# Nanobody changes against the ATP synthase epsilon chain

The target was the ATP synthase epsilon chain from a Paracoccaceae bacterium.

Target sequence: MHFDLVSPEKSVASIEVDAVDLPGVEGDMTAMDGHLPMLTSLRPGFVKARVGGDETRYVVAGGFVEITADSVTVLADEVFPEEEFTTPVLDDLVSRLEETASTKEMQEKDKAEKRLGDAISLRSQISH

Starting nanobody (VHH), numbered sequentially along the chain: EVQLVESGGGLVQAGGSLRLSCVASGIIIKNRIMAWYRQPPGNERDWVATITARGTLYADSVKGRFTVSRDNAKNTLYLQMNSLEPEDTATYYCWDYEYLIWGQGTLVTVSS

Modelled complex:
């Protein structure tokens, strides 16, 4: 299965994988060969590409994914390889999301606060 | 050689409508992943909408008001913007997933 991970400025990964774990807005999911076609949004979280016994992890700050029978394409607003997603990087992301939530009202504020909460929850998963 | 050219921006009253166009050359837009982004004055660029072979996705702030579509015969991507608000004021950019390329942008100003 072909996996592409792309931000607006660059291609971060373009590799063949066995499976991809995705932080879907409606719940965590796994894409594999023969997955039903799907297009959905992603919340801040980890995208995990698995090849054999190995796993490569990326943090996305939101985005979307298109899944076909033989491909997974993630377009992320921001992408960080796991080793680059440090406490200062997370703190900066959280600060920007807090500012965004403060400028929203009603339903838009609720959604911005949920996105903020998802980003804050990553703090317990940072290895550096 | 791949080029995206946005047009259709301008000044519009709150509650009004505009349709933006993005003419592509050097690629065929049919079934491609393409997107609209916007950059409000003094702010970072925000995602607006994406079109794929399978469907469309929208930012929550524009859902129900904006519609992305394409005309394959004219090799043109569109963004129909309805019920415009002052917060929609921004330079709007067309974007292509494969080449990671932007147009030069078209300015939309929504007055209250």
């Amino acid at each position: 299965m072909h996996f592409d991970l792309v931000s607006p400025e660059k291609s971060v990964a373009s590799i063949e994988v066995d499976a991809v774990d995705l932080p879907g807005v409606e719940g965590d999911m796994t894409a594999m060969d023969g997955h039903l076609p799907m297009l959905t949004s992603l919340r801040p979280g980890f995208v995990k590409a698995r090849v054999g016994g190995d796993e490569t992890r990326y943090v996305v700050a939101g985005g979307f994914v298109e899944i076909t029978a033989d491909s997974v394409t993630v377009l992320a607003d921001e992408v960080f390889p796991e080793e680059e997603f440090t406490t200062p990087v997370l703190d900066d992301l959280v600060s920007r999301l807090e500012e965004t939530a403060s400028t929203k009202e009603m339903q838009e504020k609720d959604k911005a606060e949920k996105r903020l909460g998802d980003a804050i929850s990553l703090r317990s998963q940072i290895s550096h | 050689e791949v080029q995206l050219v946005e047009s259709g921006g301008g000044l519009v009253q709150a509650g009004g409508s505009l349709r933006l166009s993005c003419v592509a050359s050097g690629i065929i837009i049919k079934n491609r992943i393409m997107a609209w982004y916007r950059q409000p004055p003094g702010n970072e660029r925000d995602w607006v909408a994406t079109i794929t072979a399978r469907g469309t996705l929208y930012a929550d702030s524009v859902k129900g008001r904006f519609t992305v579509s394409r005309d394959n015969a004219k090799n043109t991507l569109y963004l129909q913007m309805n019920s415009l608000e002052p917060e929609d004021t921004a330079t709007y950019y067309c974007w292509d997933y494969e080449y990671l390329i932007w147009g030069q942008g078209t300015l939309v100003t929504v007055s209250s």

All structures and binding outcomes described here were computed, and none was measured.

## Step 1: I33->K + T50->E

Changing the binder at I33->K in CDR1 and T50->E in CDR2 gave a poorer predicted binder than the starting sequence, which remained the working design. Two short, branched side chains became long and charged. Neither design had a reliable placement on the target, so contacts could not explain the loss.

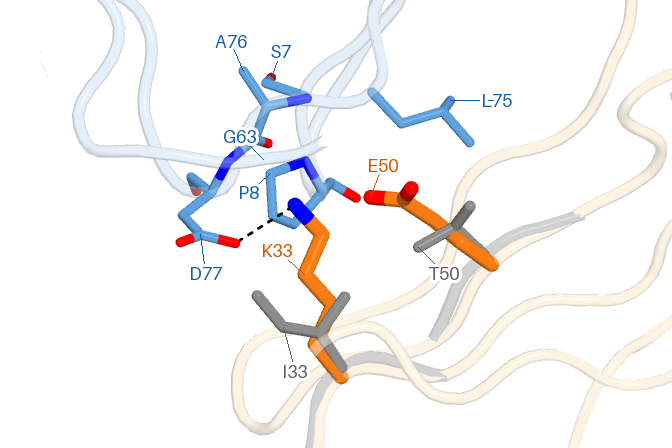
I33->K + T50->E, with the old binder laid onto the new pose, old side chains in gray, new ones in orange and target residues including P8, L75 and D77 in blue. Each close-up shows one of several predicted models, with close polar atoms joined by dashes; the text follows the consensus of the predictions, so the two can differ.

## Step 2: W95->F

With W95->F in CDR3, the nanobody was a poorer predicted binder. Phenylalanine kept an aromatic ring but gave up the breadth of the indole and its hydrogen-bonding NH. Which feature mattered was unclear, as the binding mode was uncertain before and after.

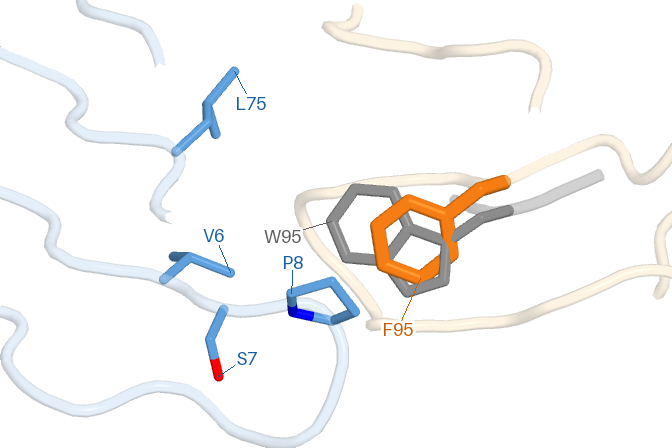
The binder's W95->F beside target residues V6, S7, P8 and L75.

## Step 3: L57->D

The CDR2 change L57->D made a poorer predicted binder and was dropped. Aspartate is much costlier to bury than leucine, but neither model was firm enough to show whether that applied here.

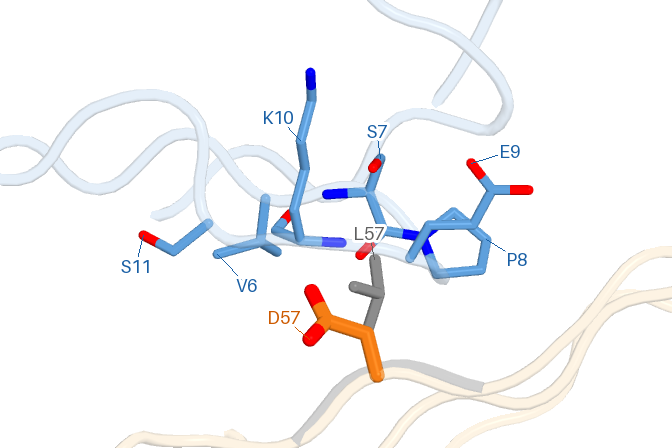
L57->D with target residues V6 through S11, the old binder overlaid on the new pose.

## Step 4: G55->N

G55->N, also in CDR2, resulted in a poorer predicted binder. It added a polar amide and reduced the backbone freedom that glycine allows. No dependable contacts were available for either residue.

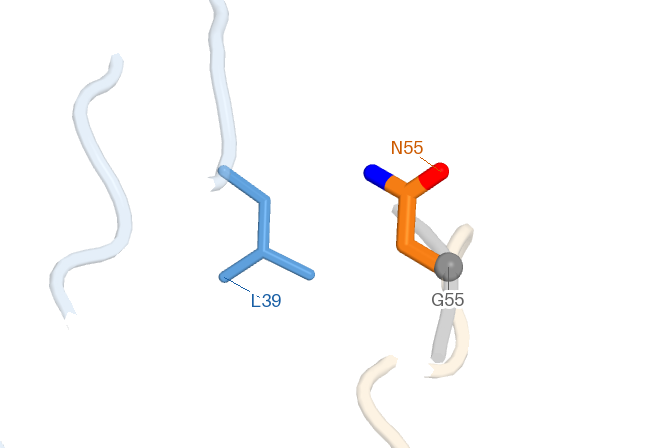
G55->N on the binder, shown with the target's L39.

## Step 5: L57->N

The L57->N variant was a poorer predicted binder than the working design. Its position on the target was unresolved. Since neutral asparagine lost ground as aspartate had, negative charge was probably not the whole problem at binder position 57.

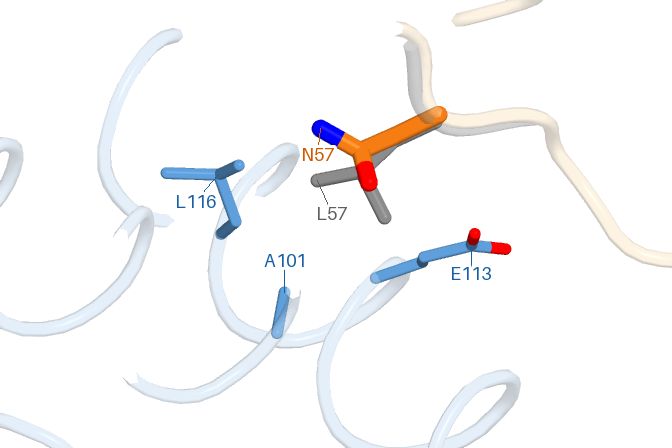
L57->N with target residues A101, E113 and L116, the old binder superposed on the new pose.

## Step 6: T50->Y

A poorer predicted binder came from T50->Y. This CDR2 change kept a hydroxyl group but carried it on a large aromatic ring. The complex stayed too uncertain to tell whether the extra bulk was responsible.

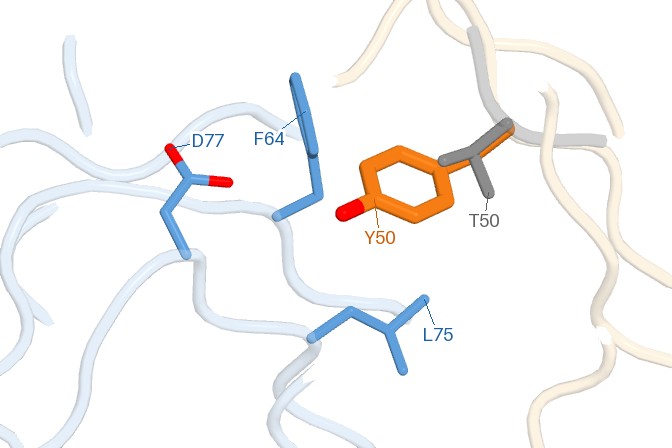
The binder's T50->Y near target residues F64, L75 and D77.

## Step 7: I33->V

I33->V in CDR1 left the nanobody a poorer predicted binder. Valine preserved the branching and hydrophobic character of isoleucine while being one carbon smaller. Without a trustworthy pose, the cost of this conservative change went unexplained.

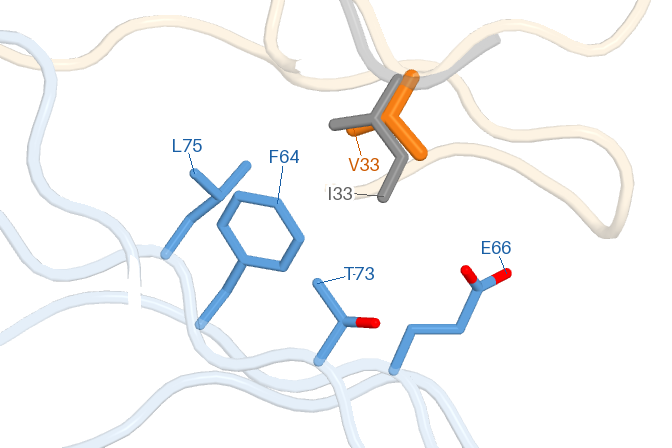
I33->V among the target's F64, E66, T73 and L75.

## Step 8: L57->Y + Y97->W

Together, L57->Y + Y97->W produced a poorer predicted binder. Both enlarged a side chain, one in CDR2 and one in CDR3. The variant had no well-defined docking, and this step could not divide the loss between the changes.

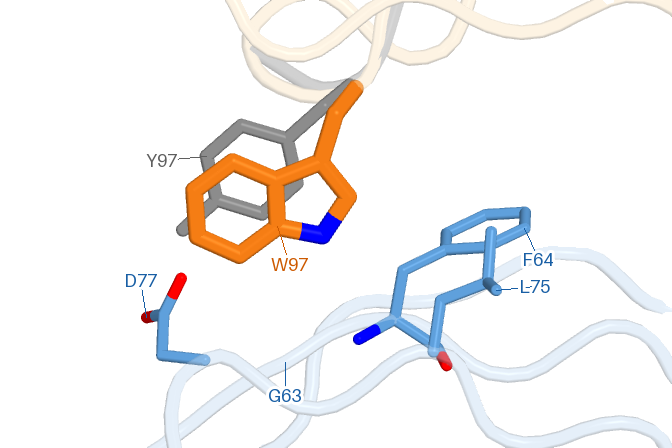
Y97->W with target residues G63, F64, L75 and D77, the old binder laid onto the new pose.

## Step 9: Y97->W

Made alone, Y97->W gave a poorer predicted binder. Exchanging the phenol for a larger indole was therefore unfavorable even with the binder's L57 intact, although the models offered no credible contacts to say why.

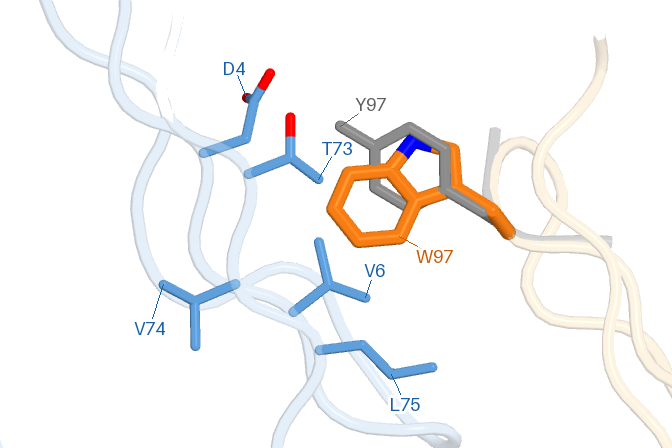
The binder's Y97->W next to target residues D4, V6, T73, V74 and L75.

## Step 10: G55->R + Y97->S

The pair G55->R + Y97->S yielded a poorer predicted binder, so the starting sequence was still the working design. CDR2 gained a long cationic side chain while CDR3 traded a ring for a small polar group. The interface remained undefined, and neither change could be singled out.

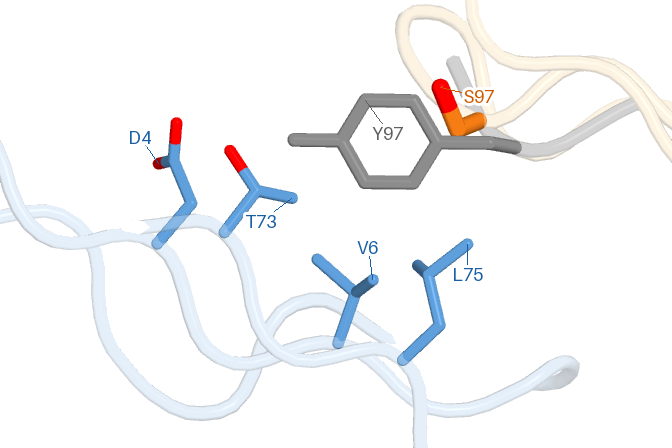
Y97->S shown with the target's D4, V6, T73 and L75.

## Step 11: T56->I + Y97->L

T56->I + Y97->L made a better predicted binder, and both changes entered the working design. The nanobody, previously without a reliable placement, now settled on a defined site. Its L97 in CDR3 rested against the target's strand residues V6 and T73, while its I56 in CDR2 only grazed the target's L39.

A medium-sized aliphatic side chain plausibly suited the methyl groups of that valine and threonine better than tyrosine, tryptophan or serine. However, neither change was tested alone, so the gain belonged to the pair.

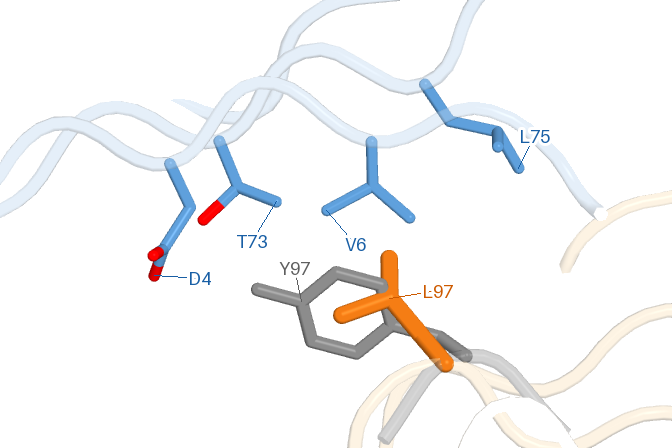
Y97->L shown with the target's D4, V6, T73 and L75.

## Step 12: L57->Y

On the new working design, L57->Y gave a far poorer predicted binder. The binder's L57 had lain against L39 and F64, hydrophobic strand residues of the target, and with tyrosine the complex was no longer predicted with confidence. A rigid, longer ring may have fitted this patch badly. Taken with the aspartate and asparagine results, this suggested a preference for a nonpolar side chain of about leucine's size.

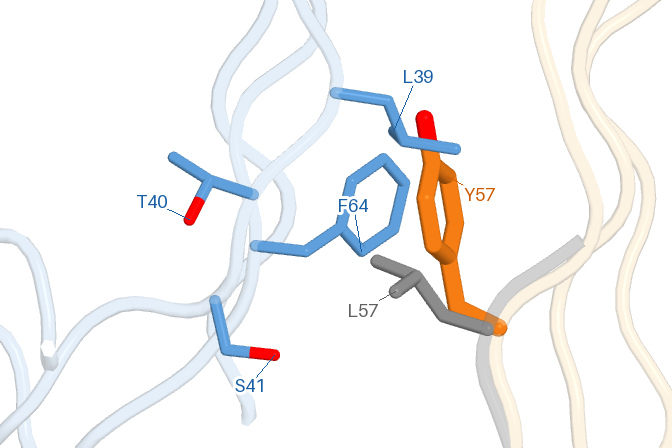
L57->Y with target residues L39, T40, S41 and F64, the variant laid onto the earlier design's pose.

## Step 13: T50->D + L97->R

The nanobody became a far poorer predicted binder with T50->D + L97->R. Beforehand, its T50 had contacted the target's F64, and its L97 the target's V6 and T73. Afterward it had no dependable binding mode. Both changes put a charge where the contacts had been largely nonpolar, a likely penalty, though either could have caused most of the loss.

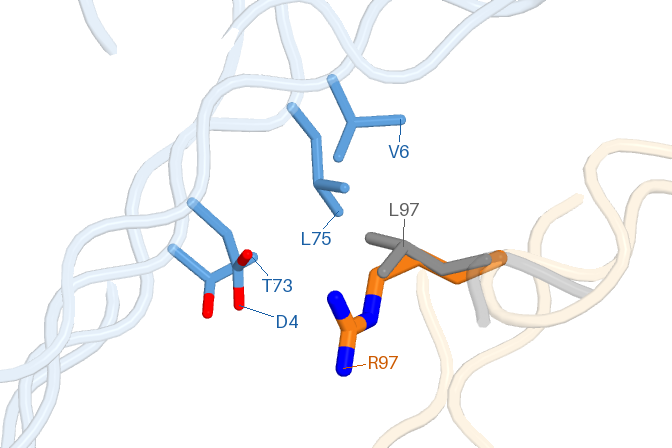
The binder's L97->R beside target residues D4, V6, T73 and L75.

## Step 14: L100->D

L100->D in CDR3 led to a much poorer predicted binder. The binder's L100 had leaned on the target's K10 and S11, whereas the aspartate variant could not be placed reliably. A nearby lysine might seem to invite an acidic partner, but lysine also has a long hydrocarbon stem, and nonpolar packing was probably worth more here than a possible salt bridge.

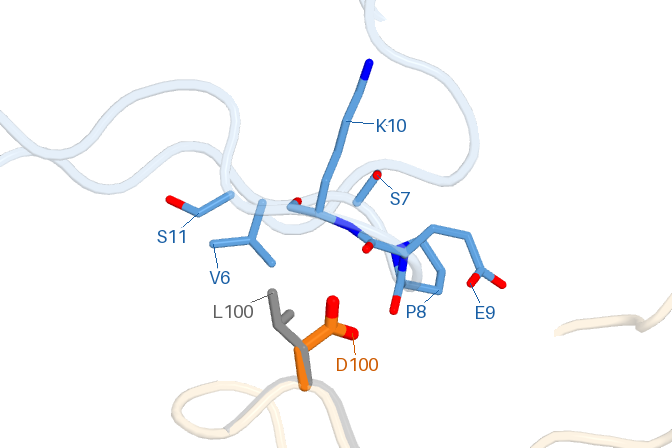
L100->D with target residues V6 through S11, the variant overlaid on the earlier design's pose.

## Step 15: R54->K + L100->F

Combining R54->K + L100->F gave a poorer predicted binder, and neither was kept. In CDR2, the binder's R54 had touched the target's P37 and E66, with a hydrogen bond from its backbone to E66. The binder's L100 had met the target's K10 and S11. Lysine retained the charge and phenylalanine the hydrophobicity, so shape may have mattered, but the variant's uncertain pose did not show at which site.

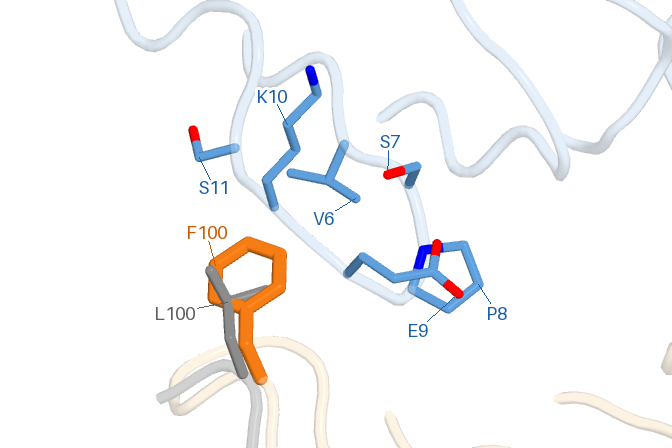
The binder's L100->F alongside the target segment from V6 to S11.

## Step 16: L100->I

With L100->I, the nanobody was a better predicted binder, and the change was carried forward. The binder's I100 kept leucine's contacts with the target's K10 and S11 and also reached V6 and the loop residue E9. The two side chains have the same size, but isoleucine branches closer to the backbone. That shape appeared to fit this turn of the target chain more fully.

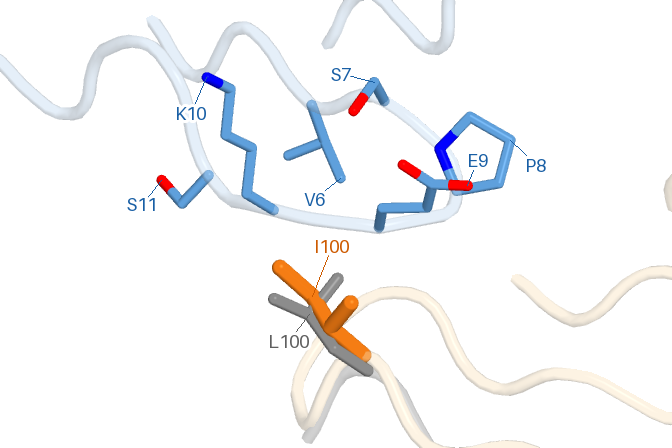
The binder's L100->I alongside the target segment from V6 to S11.

## Step 17: G55->M

The G55->M variant was a far poorer predicted binder than the working design. The binder's G55 had made only glancing contact with the target's L39, yet methionine left the nanobody without a convincing pose. So light a contact did not explain the size of the loss. Since asparagine, and arginine within a pair, had also fared worse, CDR2 may have needed glycine's flexibility or lack of bulk.

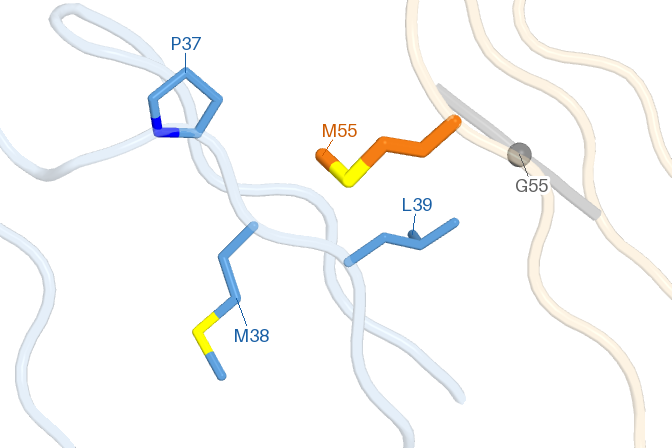
G55->M near the target's P37, M38 and L39.

## Step 18: W95->T + I100->R

A far poorer predicted binder resulted from W95->T + I100->R, both in CDR3. The binder's W95 had nestled against the target's V6, P8 and L75 and hydrogen-bonded to the backbone of P8. Its I100 had covered the target's V6 and E9 through S11. No reliable interface remained in the variant.

Threonine was probably too small to replace the indole, and arginine may have been repelled by the target's K10. The separate costs were unknown.

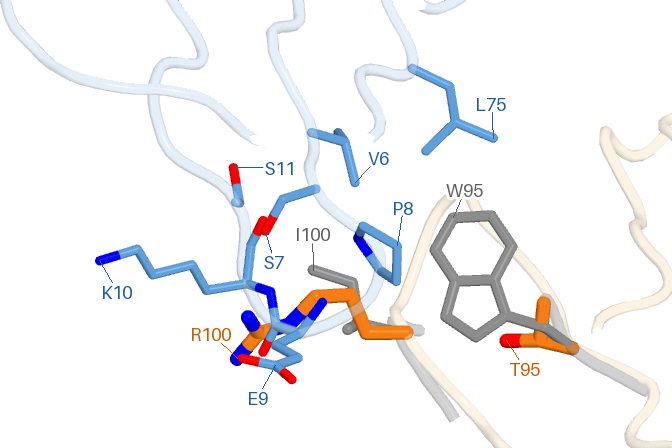
W95->T + I100->R with target residues V6 through S11 and L75, the variant superposed on the earlier design's pose.

## Step 19: R54->L

R54->L in CDR2 produced a far better predicted binder and was kept. In the working design, which now carried I100, the binder's R54 had contacted only the target's P37. Leucine held that loop contact and added the target's strand residues M38, L39 and E66, while the binder's T52 lost its contact with E66.

A compact hydrophobic side chain seemed to suit this mostly nonpolar patch better than a long cationic one, despite the nearby glutamate.

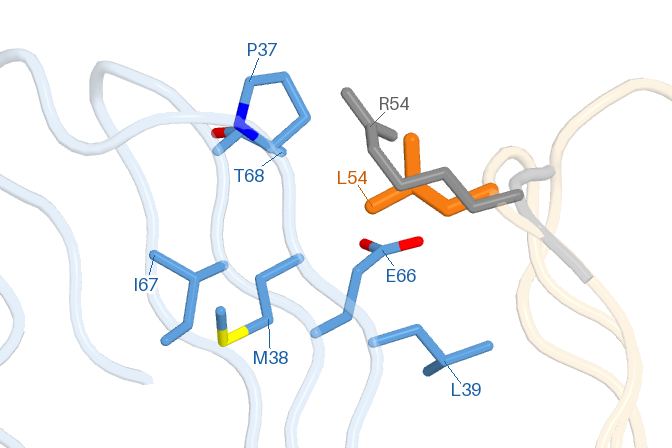
The binder's R54->L among target residues P37, M38, L39, E66, I67 and T68.

## The final design and what the target wants

The best design overall carried R54->L + T56->I + Y97->L + L100->I. It was a far better predicted binder than the start, with an interface modelled at moderate confidence.

Final sequence: EVQLVESGGGLVQAGGSLRLSCVASGIIIKNRIMAWYRQPPGNERDWVATITALGILYADSVKGRFTVSRDNAKNTLYLQMNSLEPEDTATYYCWDLEYIIWGQGTLVTVSS

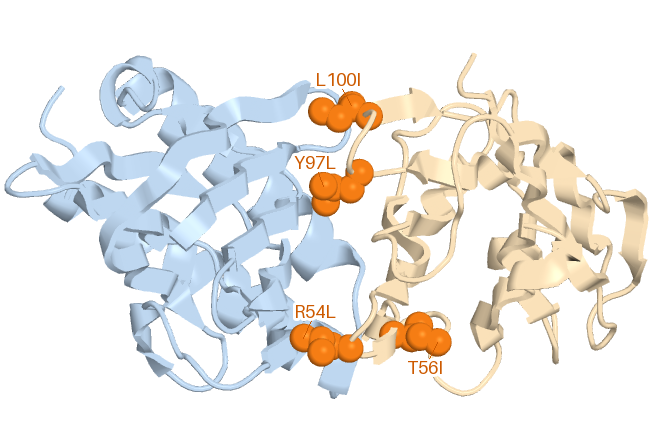
The whole final complex, with the target in pale blue, the binder in pale orange and the side chains that differ from the start as orange spheres.

The predictions favored hydrophobic packing on two parts of the target. On one, CDR3 placed W95 against the target's V6, P8 and L75, with a hydrogen bond to the P8 backbone. The binder's L97 met the target's V6 and T73, and its I100 met V6 and E9 through S11. Among the residues tried, the preference was for tryptophan at 95, leucine at 97 (gained together with I56) and isoleucine at 100.

On the other, CDR2 placed L54 against the target's P37 through L39 and E66, and L57 against the target's L39 and F64. The binder's T50 and T52 also contacted F64. The predictions favored leucine at 54 and 57, glycine at 55 and a small, uncharged threonine at 50. In CDR1, I33 touched the target's E66 and T73, and it had been preferred to valine in the starting design. The binder's framework contributed too, with Y37 and W102 on the target's P8 and D60 in a salt bridge to the target's helix residue K111, though these positions were never varied.

The predictions argued against introducing charge at the packing positions, although several such changes were tested only in pairs. They also disfavored aromatic rings at binder positions 50, 57 and 97, a smaller residue at 95 and the side chains tried at 55. What they rewarded was branched aliphatic side chains of moderate size, arranged around a retained tryptophan.